# Shaping a nanobody against a bacteriocin-protection protein

The target is a bacteriocin-protection protein of the YdeI/OmpD-associated family.

Target sequence: MTDKKISTGVVHSVPADLQKALASTPKALAVWEDITPLARNEWLCWIESVKKPETRKLHIKRTRDELIEGKRRPCYWAGCGHR

Starting nanobody, numbered sequentially along the chain: EVQLVESGGGLVQPGGSLTLSCAASGFTVSNYFTAWYRQAPGKKRELVAGISSSGRILYMDSVKGRFTISRDNAKNSVYLQMNSLRAEDTAVYYCAAAETAKSGGRKANAYWGQGTLVTVSS

Folding the sequences together gives this model.
Amino acid sequence: MTDKKISTGVVHSVPADLQKALASTPKALAVWEDITPLARNEWLCWIESVKKPETRKLHIKRTRDELIEGKRRPCYWAGCGHR
Amino acid sequence: EVQLVESGGGLVQPGGSLTLSCAASGFTVSNYFTAWYRQAPGKKRELVAGISSSGRILYMDSVKGRFTISRDNAKNSVYLQMNSLRAEDTAVYYCAAAETAKSGGRKANAYWGQGTLVTVSS
Repeated sequence: MTDKKISTGVVHSVPADLQKALASTPKALAVWEDITPLARNEWLCWIESVKKPETRKLHIKRTRDELIEGKRRPCYWAGCGHR
Repeated sequence: EVQLVESGGGLVQPGGSLTLSCAASGFTVSNYFTAWYRQAPGKKRELVAGISSSGRILYMDSVKGRFTISRDNAKNSVYLQMNSLRAEDTAVYYCAAAETAKSGGRKANAYWGQGTLVTVSS
């Protein structure tokens, strides 16, 4: 691959706004790169299921903050049917 | 007790090459996500390249094909080989390491080096 970017989930790629949030924070990026593709997909589904931009921004911040705390999967409602 | 010490920065002409080194002490680099970041004057610090604890390598688009990150576990060191340097690569380069730990809500720690200046100028 000509571009080696932040790791993706099983179904979802990493959107640009999440990529920027993860790349700015070595702590969050470290956990993101260590978790499974399935776990990444759960975070991505939680973010992508949101329609309102303000809520999406909040979920991205929450993903970064919880990854910094060492949480490997979201503890919230699953929004994706592929679980 | 944890230290990251960068070296290898300097003045180089466009098209030139430099190798940056990051020597780690107080932890084992292969257990950490390690990365190079850079900060140009007046800009936010940005990721350049990284190596995960499992050895997965990533590069930002602006440096792909020109820069190579590597890790030498025996020397507990991370390197950035920079080729085909451009004026836009002028920045302070920082080595960073972050824990890939662990179970149960434990916070990940991150460490930064002091930075090494790379100037690309004719």

All structures and mutation effects here come from computation, and none has been measured in an experiment.

## The binder surface facing target P26 to D34

What does F33Y+T100N do to the starting design, our first incumbent? Predicted affinity decreases sharply. Binder F33, in CDR1, originally rests against target L29, A30 and E33, while T100, in CDR3, meets target D34. The mutant has no reliable modelled placement, and the loss cannot be assigned to either mutation.

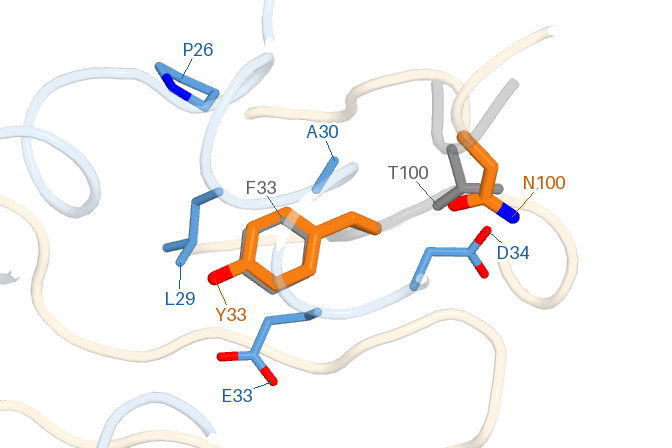
F33Y+T100N near target L29, A30, E33 and D34, with old side chains in gray, new ones in orange and target residues in blue. Here and below, any dashes link polar atoms that lie close in one sampled model; the text goes by what most predictions agree on, which may be fewer bonds.

How does Y59T+A98T fare? It comes out far behind in the prediction. Binder Y59, in CDR2, has no steady target contact, whereas A98, in CDR3, sits against target P26. A branched threonine might crowd that proline, but the mutant's placement is too uncertain to tell.

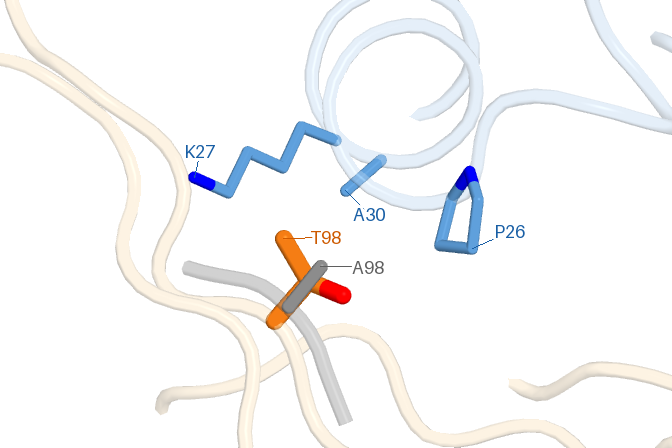
A98T beside target P26, K27 and A30.

What happens with F33R alone? The mutation is predicted to be severely damaging, and no dependable binding arrangement emerges. Target L29 and A30 offer a nonpolar patch, which probably suits the phenylalanine ring much better than a flexible, charged arginine.

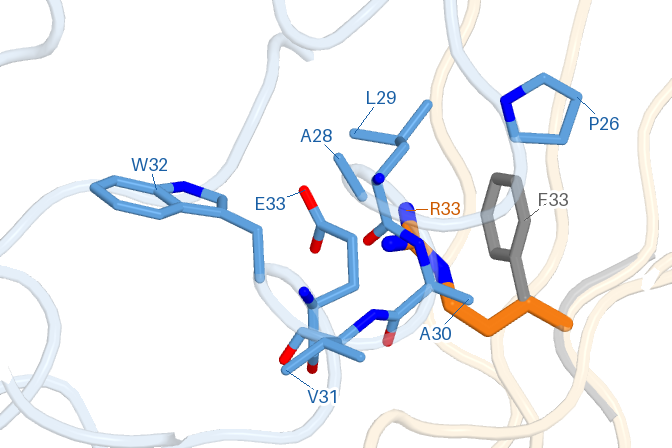
F33R laid onto the earlier design's pose, near target L29, A30 and E33.

## CDR3 and the target's E69 to R72 stretch

What is the effect of G104Y? The modelled interaction gets stronger, and this mutant becomes the incumbent. The glycine has no lasting contact, but the tyrosine lies against target E69 and K71, and its backbone hydrogen-bonds to that of G70. The binder also shifts: its G105 gains a backbone hydrogen bond with target E69, and its K102 forms a salt bridge with target D34 while approaching the like-charged R72. A better-anchored CDR3 plausibly explains the gain.

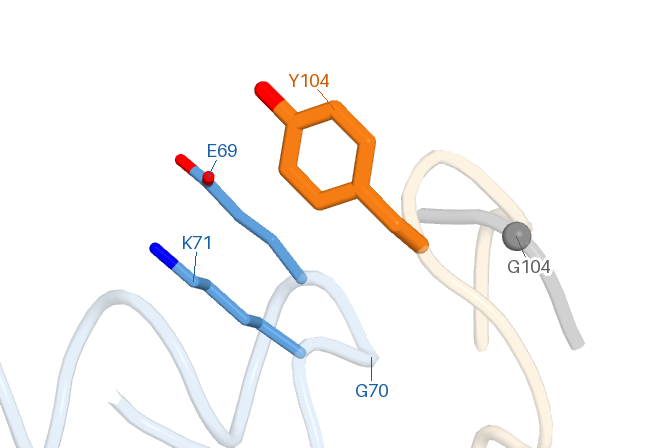
G104Y with target E69, G70 and K71.

Where does K102H leave the design? Predicted affinity decreases. Histidine contacts target G70 and hydrogen-bonds to its backbone, but gives up the lysine's salt bridge with D34. Binder Y104 also loses its hold on target E69 and G70. These losses seem to outweigh any relief from removing a positive charge near target R72.

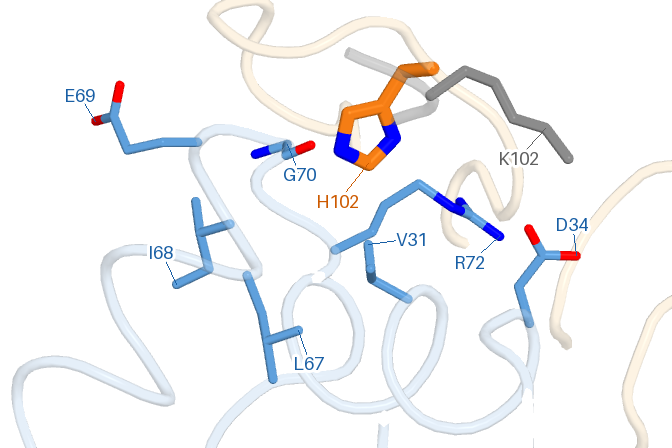
K102H among target D34, E69, G70 and R72.

And E99L+Y104T? The modelled interaction gets much weaker. In the incumbent, binder E99 only grazes target A30, while Y104 engages E69, G70 and K71. Losing the ring may matter, but the mutant cannot be placed with confidence, and E99L could also contribute.

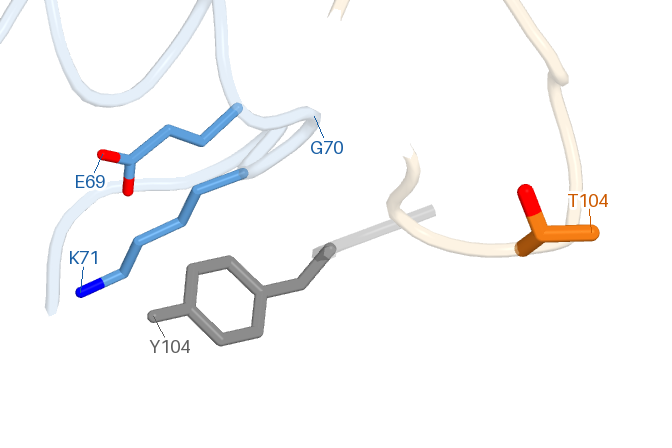
Y104T overlaid on the earlier design's pose, beside target E69, G70 and K71.

## The loops around target E33, D34 and K71

What does S53R change in CDR2? It is predicted to be tolerated, with no clear gain, so the incumbent stays. Serine hardly reaches target D34, whereas arginine forms a salt bridge with it. Binder K102 loses its own bridge to D34, so one charge pair may simply replace another.

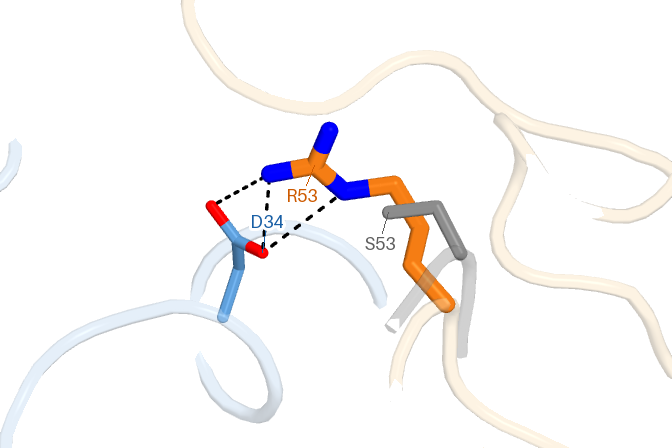
S53R next to target D34.

How does R56L+E99W compare? Predicted affinity decreases steeply. Binder R56, in CDR2, hydrogen-bonds to target S7 and forms a salt bridge with E33, and a leucine side chain can do neither. Tryptophan at 99, like the glutamate, only brushes target A30. The lost arginine contacts are a likely cause, though the pair does not isolate them.

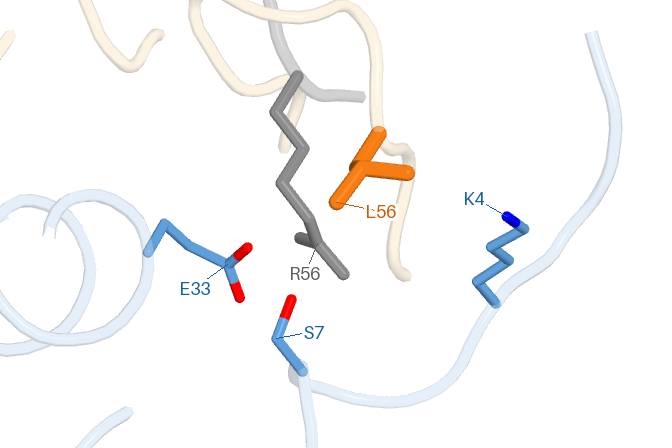
R56L with target K4, S7 and E33.

What comes of F33Y+L58Y? The mutant falls behind in the prediction. Binder Y33 keeps the contacts with target L29 and A30 and adds E33, while position 58, in CDR2, trades target E33 for K5 and I6. These contacts do not readily explain the decline.

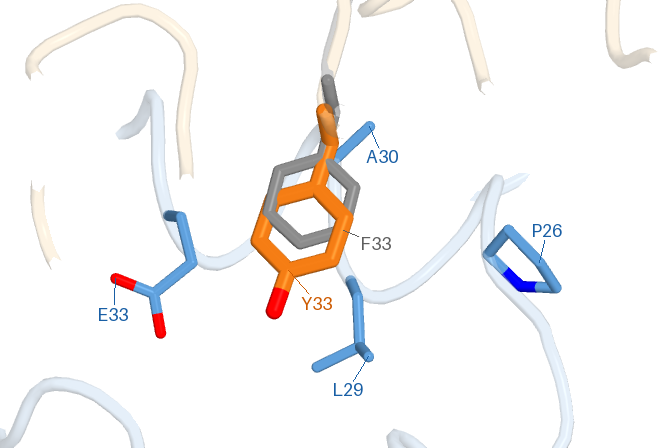
F33Y near target P26, L29, A30 and E33.

How does the design respond to S52R+Y104R? The pair is predicted to be very damaging. In CDR2, R52 turns a marginal contact with target E33 into packing and a hydrogen bond to its backbone. However, R104 keeps none of the tyrosine's contacts, perhaps because target K71 repels it, and binder K102 loses its bridge to target D34. Either mutation could be responsible.

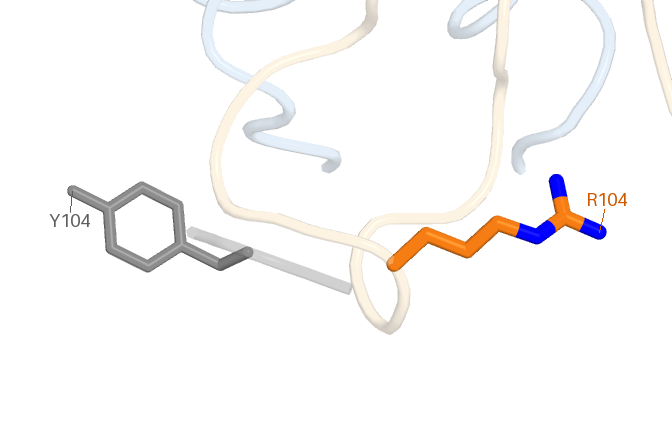
Y104R, with the old binder laid onto the new pose and no target residue close enough to draw.

What about Y104E? Predicted affinity is about unchanged, and the incumbent keeps its tyrosine. Glutamate exchanges the packing and backbone hydrogen bond for a salt bridge with target K71. This suggests that either an aromatic ring or a complementary charge can serve beside that lysine.

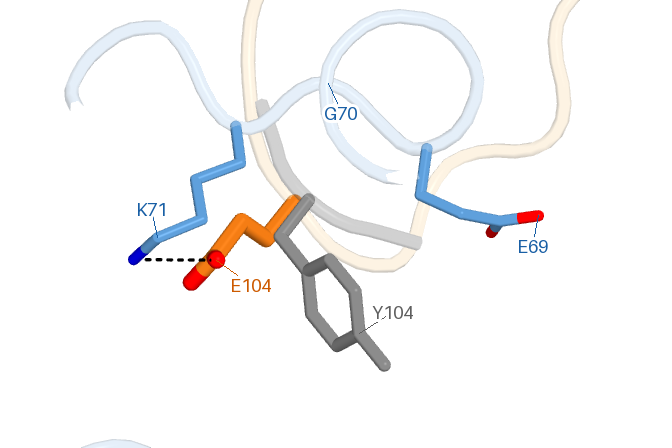
Y104E beside target E69, G70 and K71.

## The target's L29 to D34 helix and its surroundings

Does F33I alter the prediction? Yes, the modelled interaction gets weaker. Isoleucine still touches target L29 and A30, but binder A101 and Y104 lose their backbone hydrogen bonds to target R72 and G70, respectively. Being nonpolar is apparently not enough here, and the ring's shape may help position the rest of the binder.

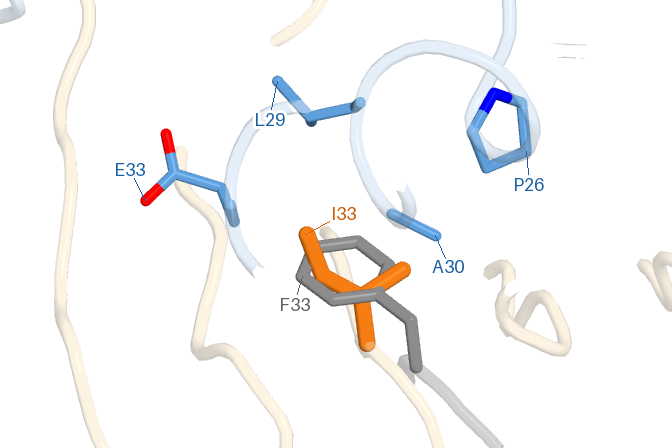
F33I with target P26, L29, A30 and E33.

What follows from R56T+A101Y? Predicted affinity decreases. Threonine only skims target S7 and E33, where arginine makes a hydrogen bond and a salt bridge. In CDR3, position 101 loses its backbone bond to target R72, and the tyrosine scarcely meets D34. Both sites give up polar contacts, so both may contribute.

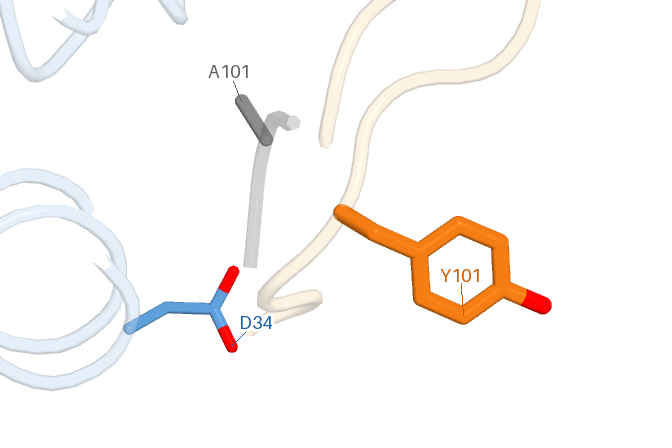
A101Y near target D34, with the old binder superimposed on the new pose.

How does T100V turn out? It comes out ahead in the prediction and joins G104Y in the incumbent. Threonine contacts target A30, V31 and D34, and valine keeps A30 and D34, so no added contact explains the gain. Swapping a hydroxyl for a methyl preserves the shape and may make the side chain easier to bury against the helix.

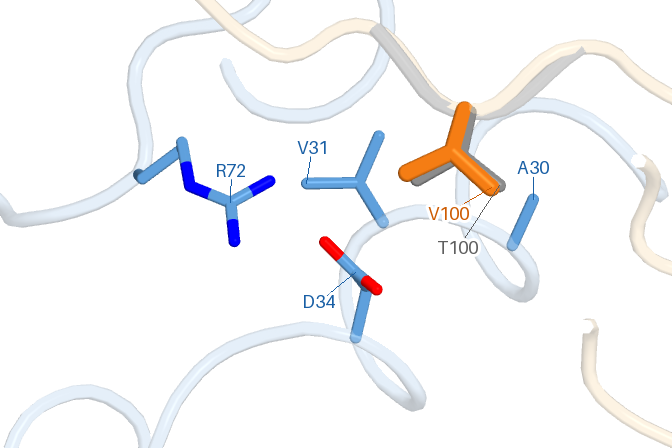
T100V among target A30, V31, D34 and R72.

Does I57T make a difference? The modelled interaction stays about the same, and the mutation is not kept. This CDR2 isoleucine has only glancing contacts with target M1 and K4, and threonine retains the one with K4. There seems to be little packing here to lose.

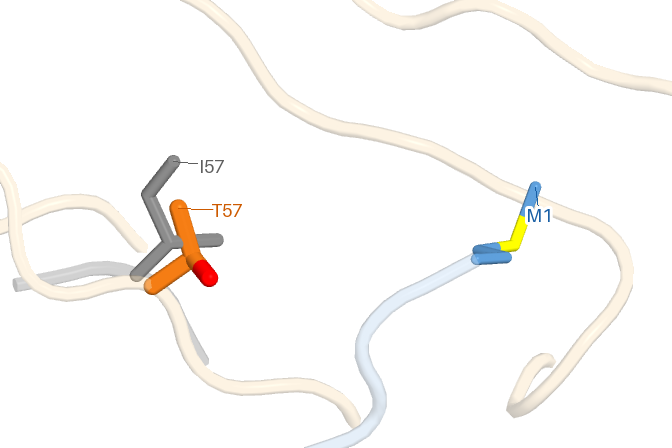
I57T near target M1.

What is the result of A108V, in CDR3? It is predicted to be tolerated, without displacing the incumbent. Both alanine and valine hydrogen-bond to target K27 through their backbone, which may be why the larger side chain matters so little.

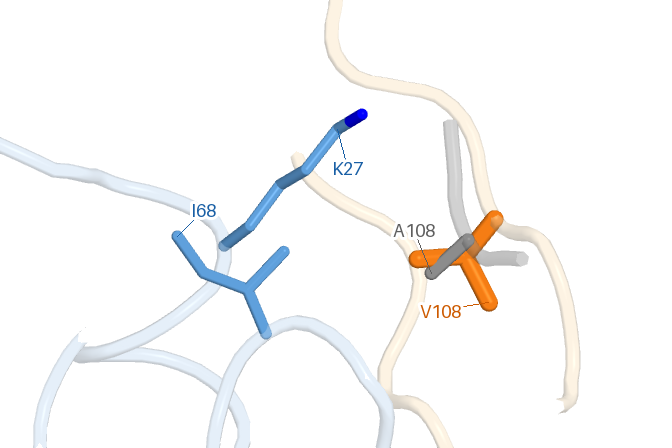
A108V beside target K27 and I68.

## CDR2 and the acidic pair E33 and D34

Where does S52M+L58R stand? It finishes far behind in the prediction. Methionine lies against target A30 and E33, where serine has only a faint contact with E33, and R58 replaces leucine's packing on E33 with a salt bridge. Meanwhile, binder Y59 loses a backbone hydrogen bond with target K4. The longer side chains may disturb the fit of CDR2, although the contacts do not account for so large a drop.

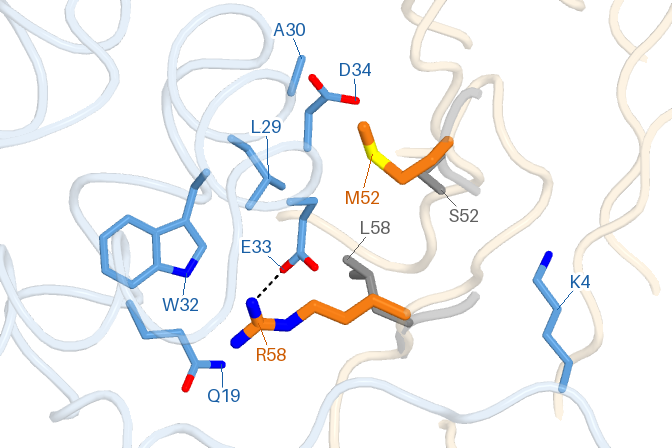
S52M+L58R with target K4, L29, A30, E33 and D34.

What does S53R+I57T do? Predicted affinity increases, and both mutations enter the incumbent. R53 again takes over the salt bridge with target D34 from binder K102, which also ceases to sit near the like-charged target R72. T57 has no steady contact, while binder F33 gains packing with target E33, and V100 with V31. Each mutation alone is roughly neutral in the prediction (S53R in a design without V100), so the gain may depend on the combination.

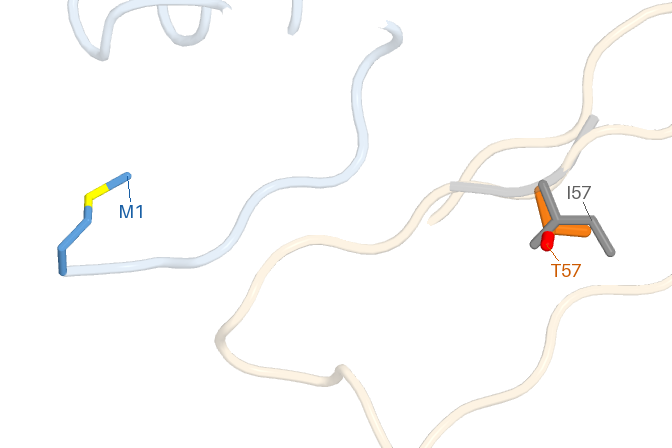
I57T, from S53R+I57T, near target M1.

And what of R53Y? The modelled interaction gets weaker, so arginine stays. Tyrosine touches target D34 and hydrogen-bonds to it, but cannot form the salt bridge. The binder also shifts, bringing its R56 near the like-charged target R40. Both changes point to a poorer charge match.

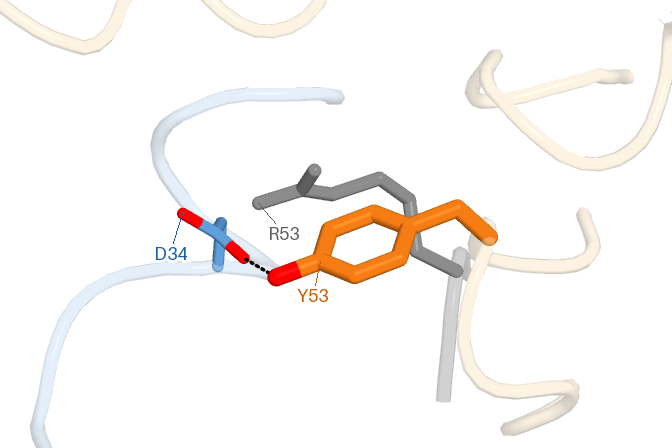
R53Y next to target D34.

## The whole interface

The best design carries S53R+I57T+T100V+G104Y and comes out far ahead of the starting nanobody in the prediction, with a confidently modelled interface.

Its sequence is: EVQLVESGGGLVQPGGSLTLSCAASGFTVSNYFTAWYRQAPGKKRELVAGISRSGRTLYMDSVKGRFTISRDNAKNSVYLQMNSLRAEDTAVYYCAAAEVAKSYGRKANAYWGQGTLVTVSS

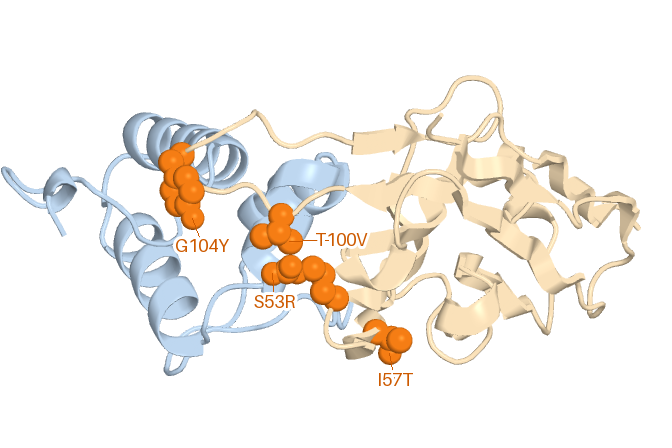
The final complex, with the target in pale blue, the binder in pale orange and side chains that differ from the start as orange spheres.

The predictions favor a largely nonpolar binder surface against the target helix. Binder F33 covers target L29, A30 and E33, and V100 meets A30, V31 and D34. Phenylalanine does better than isoleucine or arginine at 33, and valine better than threonine at 100. Binder Y37, A98, A110 and W112 complete the packing around target P26 and K27, though none is tested alone.

Around the target's acidic residues, the predictions favor arginine at particular sites: binder R53 for D34, and R56 for E33 and the neighboring S7. Binder L58 is best left as leucine on present evidence, since both double mutants that change it fall behind. At 104, tyrosine is favored over glycine and glutamate does about as well as tyrosine, apparently by engaging target K71, although this position is not among the final model's main contacts.

The changes to avoid, according to the predictions, are replacing the F33 ring, removing R56, and giving up the salt bridge to target D34 without supplying another. Bulky replacements at binder 52 also deserve caution: both appear in double mutants that gain local contacts, lose others elsewhere and have much lower predicted affinity.